The surface this nanobody covers on CyaY, a bacterial iron-sulfur cluster assembly protein, is mostly a face of beta strands and the loops beside them. It offers a mix of hydrophobic side chains, polar side chains and exposed backbone.

Target sequence: MEETEFNTLAEATLARIERALDACAADIDYELQAGGVLELEFGDGSKIIINRHAAAREIWVAARSGGFHFRHEDGRWIGTRDGAELFEALGRLASDQAGEAVSFA

Starting nanobody: EVQLVESGGGVVQPGGSLRLSCAASGFISDFLWDYWYRQAAGIERELIASIDSGRGTYYVDSVKGRFTISRDNSENTMYLQMNSLRAEDTGLYYCATYYRDGSGFFQVWGQGTLVTVSS

The predicted pose of the binder on its target:
């Protein structure tokens, strides 16, 4: 995948995540920081960091339960170690830290 | 390039204590998440504790109340204080960090330090 294509897909993906957070009833604040880093902050003060890593062609997620890396495969972002789909994984991670069900799908 | 070096592992009796250190070398603008993982023989590496930006600490149930994660930002060193150690705590302990420097966002792992709890 070329870098320009990756950046386009990753940007669209981050925008989708932001829209899901805007629609979410849970107490989750977010900020898009310099360098394209999306930072989520939960009611307990914990965070999830979502970053676009262009050199690796990956989206990286750092959360309470660990760090996770995703590559784009056939229209989906797939975890490089466990094969989990990005939005399903974010749902689980955010639900854990919010203390209530959160869905990004 | 940041590198992590764990130290403090060793052999200890059940009920004993150890303090692990994870020293970072290189430039870090911001750390974001720091982790301790452990790997027992024949088992996948598992998260046991995490700390964000020096504020929140989190533990899995099996170590909660016995282990304490902490960070000294002035020394770029993370610690794991392990008390009331049990045989099932035996394993290789790794630290990992998600951090930012002036050029981007990165992840790094240490090489591990061995903890053996046996009588």
């Amino acid at each position: 995948m070329e870098e320009t294509e990756f950046n386009t897909l990753a940007e669209a993906t981050l925008a989708r995540i932001e829209r899901a957070l805007d629609a979410c009833a849970a107490d989750i604040d977010y900020e898009l920081q310099a360098g394209g880093v999306l930072e989520l902050e939960f009611g307990d003060g914990s965070k999830i960091i979502i970053n676009r890593h262009a050199a690796a062609r990956e989206i990286w997620v750092a959360a309470r339960s660990g760090g996770f890396h995703f590559r784009h495969e056939d229209g989906r972002w797939i975890g490089t170690r466990d094969g989990a789909e990005l939005f399903e994984a974010l749902g689980r991670l955010a639900s854990d830290q919010a203390g209530e069900a959160v869905s990004f799908a | 390039e940041v590198q992590l070096v764990e130290s403090g592992g060793g052999v200890v009796q059940p009920g004993g204590s150890l303090r692990l250190s994870c020293a970072a070398s290189g430039f870090i603008s911001d750390f974001l998440w720091d982790y301790w993982y452990r790997q027992a023989a024949g088992i996948e590496r598992e998260l046991i504790a995490s700390i964000d930006s020096g504020r929140g600490t989190y533990y899995v149930d099996s170590v909660k109340g016995r282990f304490t994660i902490s960070r000294d930002n002035s020394e770029n060193t993370m610690y794991l204080q392990m008390n009331s150690l049990r045989a099932e705590d035996t394993g290789l302990y790794y630290c990992a960090t998600y951090y930012r420097d002036g050029s981007g966002f990165f992840q790094v792992w240490g090489q591990g330090t061995l903890v053996t709890v046996s009588s």

All structures and outcomes here come from comparing computed models, and none is measured. Numbering is sequential along each chain, with no antibody scheme. Each trial alters the working design, meaning the best binder so far.

Trial 1 changes leucine 32 to phenylalanine and tyrosine 35 to serine, both in CDR1, and is predicted to destabilize the complex severely. Beforehand, Leu32 rests on target Ile49, while Tyr35 lies against target Gly66 and hydrogen bonds to the backbone of Ala63 and Gly66. The variant cannot be placed reliably, and this trial alone cannot divide the blame.

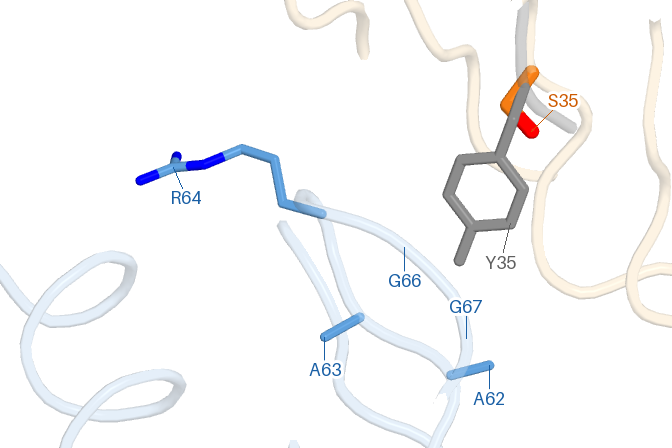
Tyrosine 35 to serine, overlaid on the earlier pose, with the old side chain gray, the new one orange and target residues, including Ala63 and Gly66, blue. In every panel, a dashed line is a polar contact in that particular model; the text counts only contacts that most of the models share.

Trial 2 swaps tyrosine 98 to serine in CDR3, and the modelled interface deteriorates. The tyrosine sits against target Ala62 and Gly67 and hydrogen bonds to His69. Serine keeps a hydroxyl but probably lacks the reach to do either job, and no dependable pose emerges.

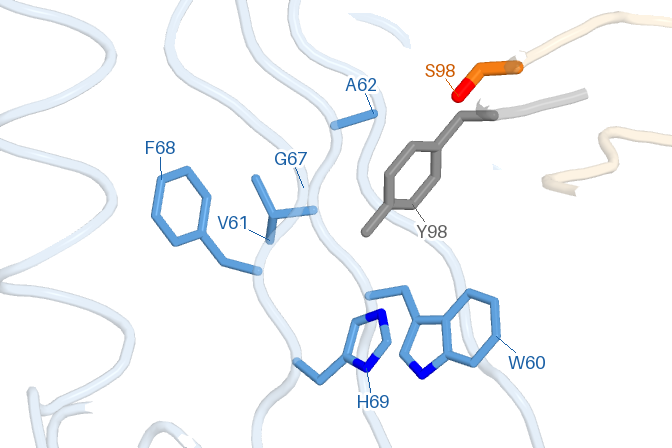
Tyrosine 98 to serine, with target Ala62, Gly67 and His69.

Trial 3 makes the tyrosine 35 to serine swap alone, which is predicted to impair binding greatly. The model again finds no convincing arrangement, so this swap is damaging without any change at binder position 32. Glycine leaves the target backbone accessible, which likely suits a flat ring tipped with a hydroxyl.

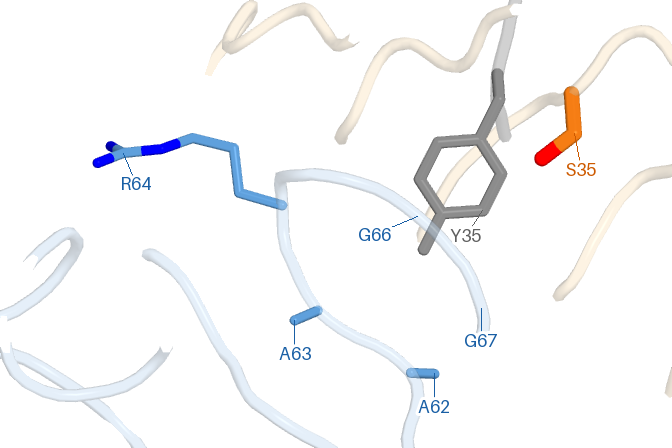
Tyrosine 35 to serine, beside target Ala63, Arg64 and Gly66.

Trial 4 changes phenylalanine 106 to aspartate in CDR3, and the modelled interface improves. The phenylalanine only grazes target Trp60, whereas the aspartate hydrogen bonds to target His53. Trading an underused hydrophobic ring for a polar group with a partner plausibly explains the gain. Asp106 joins the working design.

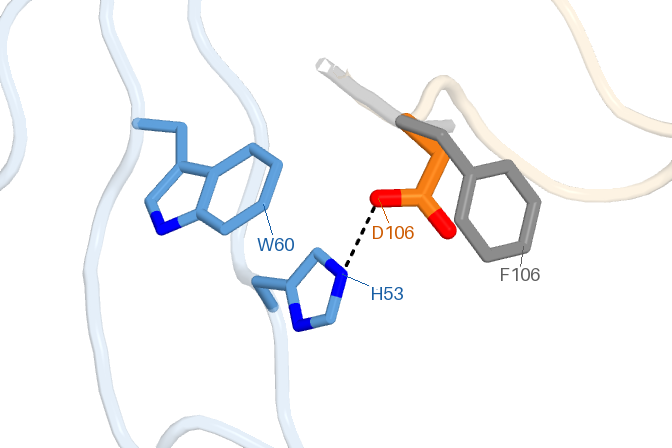
Phenylalanine 106 to aspartate, with target His53 and Trp60.

Trial 5, glycine 56 to arginine in CDR2, is predicted to stabilize the complex substantially. Glycine makes no lasting contact, but arginine reaches target Gly45, lying against it and hydrogen bonding to its backbone. A long side chain rich in hydrogen bond donors is a natural match for exposed carbonyls. Binder Arg100 also gains a bond to the backbone of target Ala34 and contact with Val37, so some benefit may be indirect. Arg56 is kept.

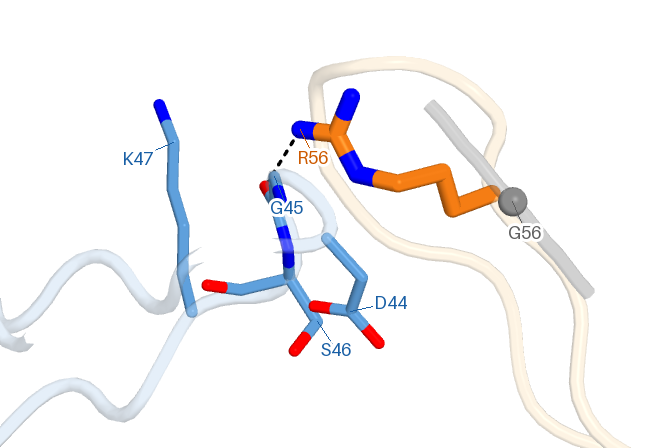
Glycine 56 to arginine, with target Asp44 through Lys47.

Trial 6 combines serine 103 to glycine with phenylalanine 105 to valine in CDR3, and the modelled interface deteriorates sharply. Ser103 originally brushes target Ala34 and Gly35, and Phe105 covers target Val37, Ile49, Asn51 and Trp60. The binder now sits differently, with Gly103 just reaching target Arg64 and Val105 on target Ala62 and Ala63. Added loop flexibility, lost bulk or both could be responsible.

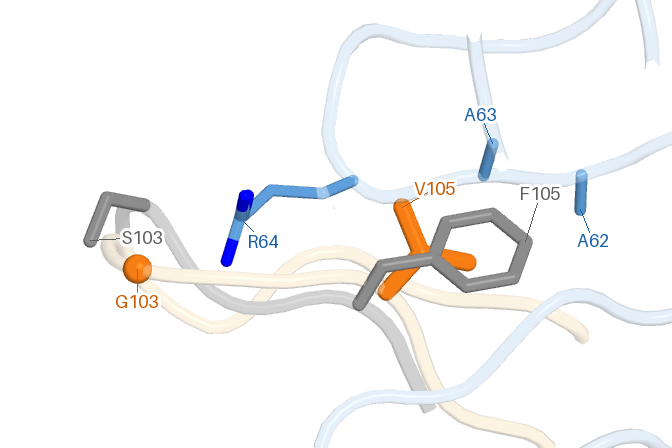
Serine 103 to glycine and phenylalanine 105 to valine, with the old binder overlaid on the new pose near target Ala62 through Arg64.

Trial 7 pairs aspartate 34 to methionine in CDR1 with phenylalanine 105 to valine, and is predicted to improve binding. The contacts do not explain why. Binder position 34 has no consistent target contact either way, Val105 retains only target Val37 and Asn51, and binder Arg100 loses its recently gained contacts. Both swaps are carried forward, though neither can be credited alone. Valine is evidently acceptable in this setting, which casts some suspicion on the glycine in trial 6.

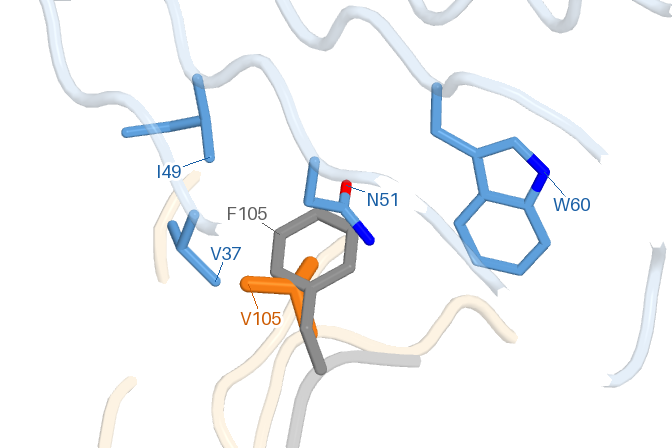
Phenylalanine 105 to valine, with target Val37, Ile49, Asn51 and Trp60.

Trial 8 changes tyrosine 98 to leucine and valine 105 to glutamine, which together are predicted to destabilize the complex heavily. In the working design, Tyr98 touches target Trp60, Ala62, Gly67 and His69 and hydrogen bonds to that histidine. Leucine cannot make this bond, and glutamine puts a polar group where valine meets target Val37 and Asn51. Either could contribute, and the variant has no trustworthy pose.

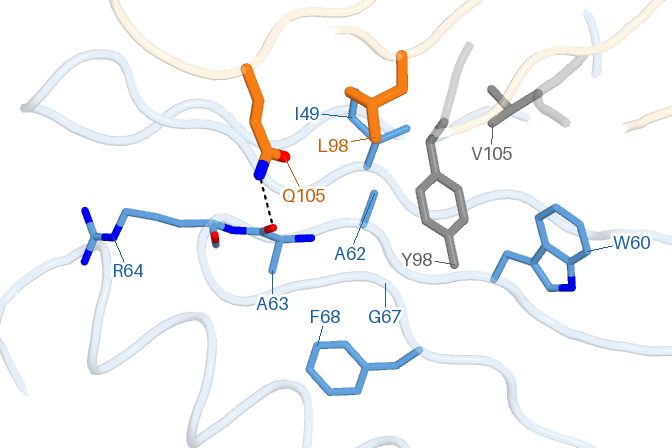
Tyrosine 98 to leucine and valine 105 to glutamine, near target Ile49, Trp60, Ala62 and Gly67.

With trial 9, serine 50 to glycine plus arginine 56 to asparagine in CDR2, the modelled interface deteriorates drastically. Ser50 normally hydrogen bonds to the backbone of target Arg64. Arg56 by now bonds to the backbone of target Asp44 and Gly45 and leans on Gly45 and Ser46. Removing the hydroxyl and shortening the arginine may release both holds, and the model settles on no clear placement.

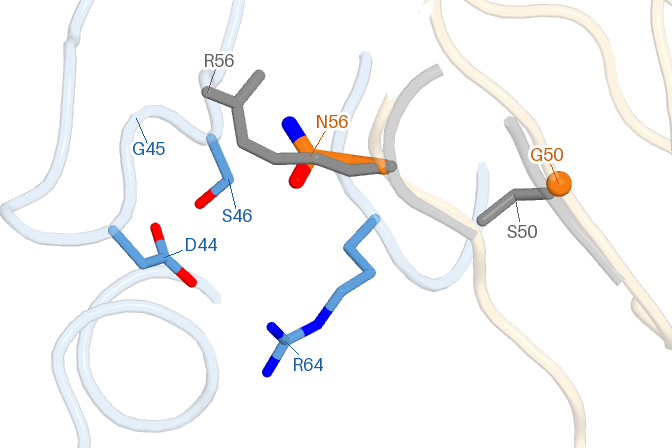
Serine 50 to glycine and arginine 56 to asparagine, overlaid on the earlier pose by target Asp44, Gly45, Ser46 and Arg64.

Trial 10 swaps serine 103 to aspartate and leaves predicted binding essentially unchanged. Aspartate sits more firmly on target Ala34 than serine does, while binder Tyr98 loses its packing against target His69. These small changes may cancel, and the working design keeps serine.

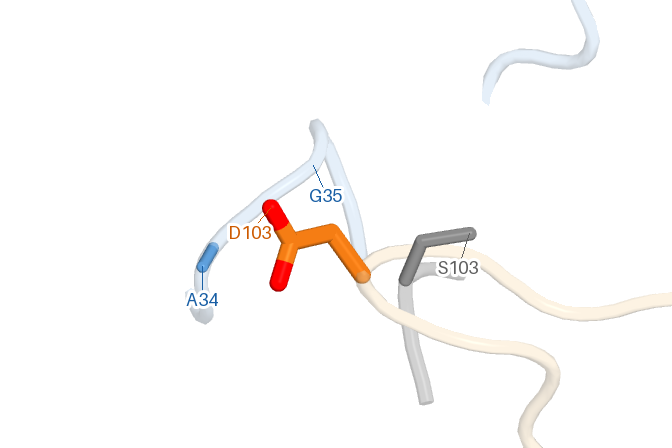
Serine 103 to aspartate, with target Ala34 and Gly35.

Trial 11, tyrosine 35 to leucine with aspartate 106 to alanine, is predicted to impair binding severely. Neither new side chain can hydrogen bond, so the links from Tyr35 to the target backbone and from Asp106 to target His53 both go. In the altered pose, Leu35 merely skims target Asn51 and His53, and Ala106 skims target Ile49. This fits the earlier single swaps at both positions without separating their shares.

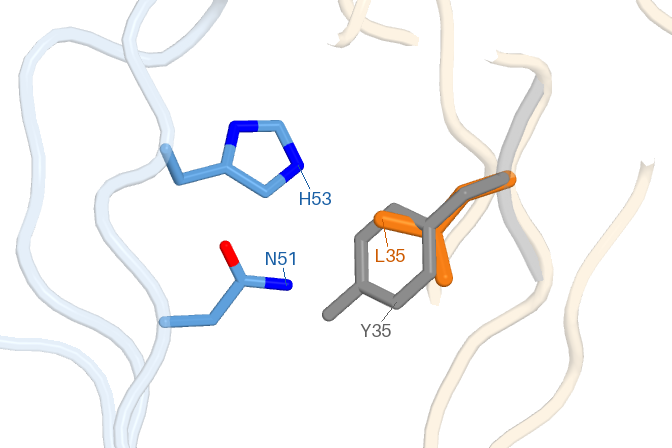
Tyrosine 35 to leucine, with the old binder overlaid on the new pose by target Asn51 and His53.

Trial 12 changes tyrosine 98 to asparagine and is predicted to destabilize the complex. The binder shifts, with Asn98 still touching target Ala62 but hydrogen bonding to Asn51 in place of His69. A small amide apparently cannot replace the ring's broad contact.

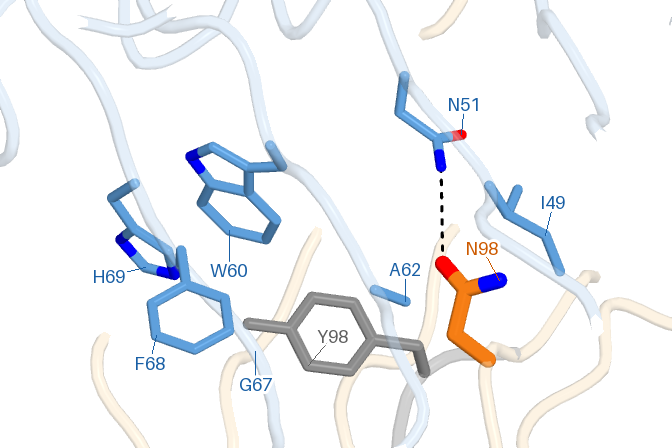
Tyrosine 98 to asparagine, with target Asn51, Trp60, Ala62 and His69.

In trial 13, tyrosine 98 to glycine, the modelled interface deteriorates greatly. The pose changes and the position loses all sustained contact with the target. Deleting the side chain presumably uncovers the patch around target Ala62 and Gly67, and may also loosen CDR3.

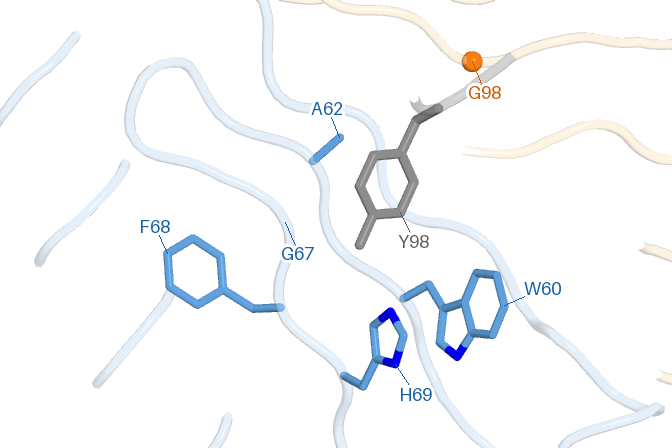
Tyrosine 98 to glycine, with target Trp60, Ala62, Gly67 and His69.

Trial 14 changes tryptophan 33 to aspartate in CDR1 and tyrosine 58 to serine in CDR2, and is predicted to destabilize the complex by a wide margin. Trp33 spans target Ala62 through Arg64 and hydrogen bonds to the backbone of Lys47 and Ala62, while Tyr58 rests on target Arg64 and Ser65. With both rings gone there is no reliable pose, probably from lost packing, though their separate costs are unknown.

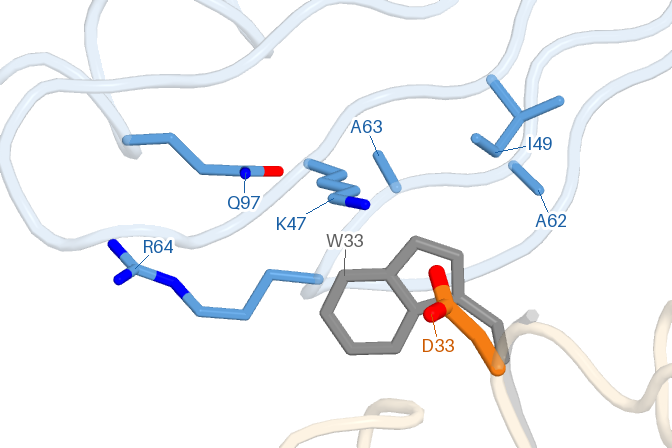
Tryptophan 33 to aspartate, overlaid on the earlier pose near target Lys47, Ala62, Ala63 and Arg64.

Trial 15, tyrosine 98 to lysine, is predicted to impair binding strongly, and the binder cannot be positioned with confidence. Lysine has length but no flat face, and its charge is probably unwelcome where the ring meets target Trp60 and Ala62.

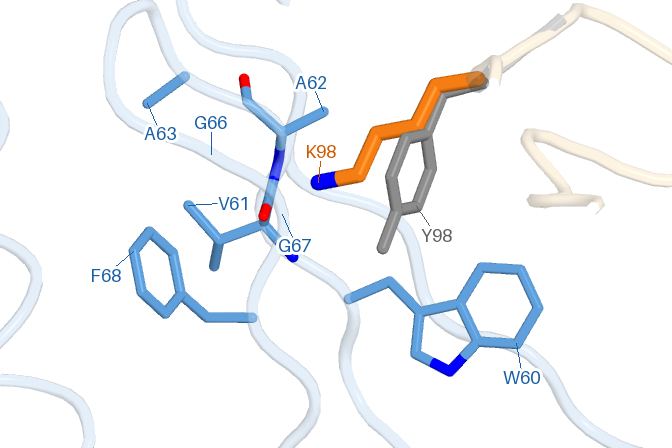
Tyrosine 98 to lysine, overlaid on the earlier pose near target Trp60, Ala62 and Gly67.

When trial 16 swaps serine 50 to aspartate, the modelled interface deteriorates steeply. The bond to the backbone of target Arg64 disappears, and Asp50 instead touches and bonds to target His53 in a different pose. Aspartate is larger and, when charged, cannot donate a hydrogen bond as serine can, which may make the original fit untenable.

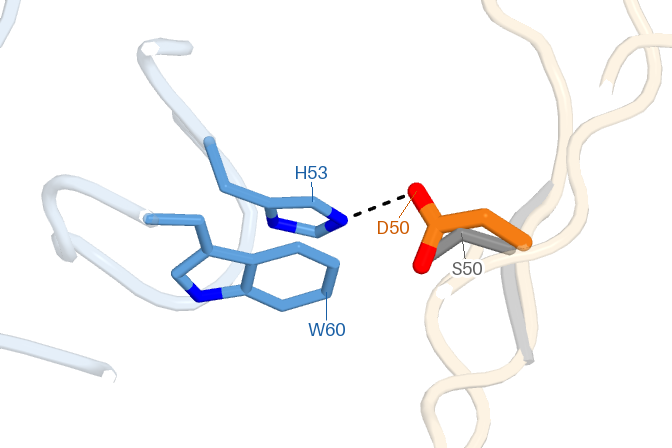
Serine 50 to aspartate, with the old binder overlaid on the new pose by target His53 and Trp60.

Trial 17 changes tyrosine 58 to aspartate and is predicted to destabilize the complex severely. An acid might seem a good partner for target Arg64, but the binder moves and Asp58 ends up against target Ala56. The ring's contact with target Arg64 and Ser65 seems to matter more than a possible charge pair.

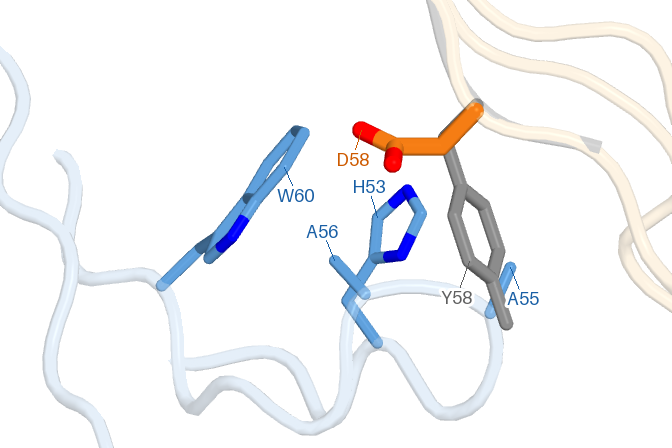
Tyrosine 58 to aspartate, with the old binder overlaid on the new pose near target His53, Ala56 and Trp60.

The best design overall is the one from trial 7, whose predicted binding is far better than the starting nanobody's. It has a confidently modelled interface and carries aspartate 34 to methionine, glycine 56 to arginine, phenylalanine 105 to valine and phenylalanine 106 to aspartate.

Final nanobody: EVQLVESGGGVVQPGGSLRLSCAASGFISDFLWMYWYRQAAGIERELIASIDSGRRTYYVDSVKGRFTISRDNSENTMYLQMNSLRAEDTGLYYCATYYRDGSGVDQVWGQGTLVTVSS

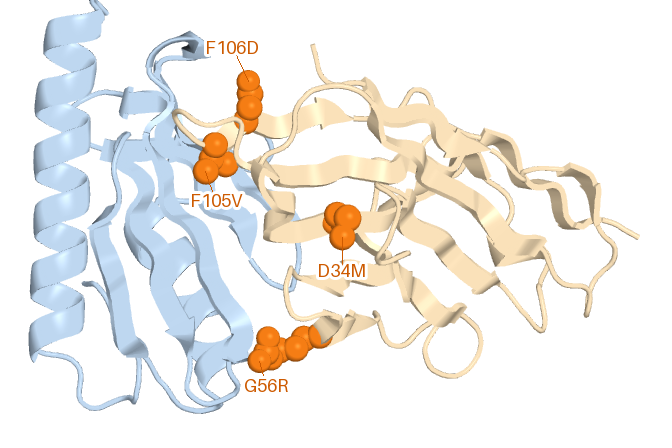
The whole final complex, with the target pale blue, the binder pale orange and side chains that differ from the start as orange spheres.

Against this target, the predictions favor aromatic side chains over the stretch from Trp60 to His69, backed by hydrogen bonds to exposed backbone. Single swaps support tyrosine at binder positions 35, 58 and 98, while the case for binder Trp33 rests on its contacts and a paired swap.

Around that core, the models prefer a small donor, Ser50, at the backbone of target Arg64, a long donor, Arg56, at target Asp44 and Gly45, and an acceptor, Asp106, at target His53. Binder Val105 serves beside target Val37 when accompanied by Met34, and binder position 103 accepts serine or aspartate. The predictions argue against replacing the core tyrosines with small or charged residues, putting an acid at binder position 50, or counting a new hydrogen bond as a gain when the binder has to leave its pose to make it.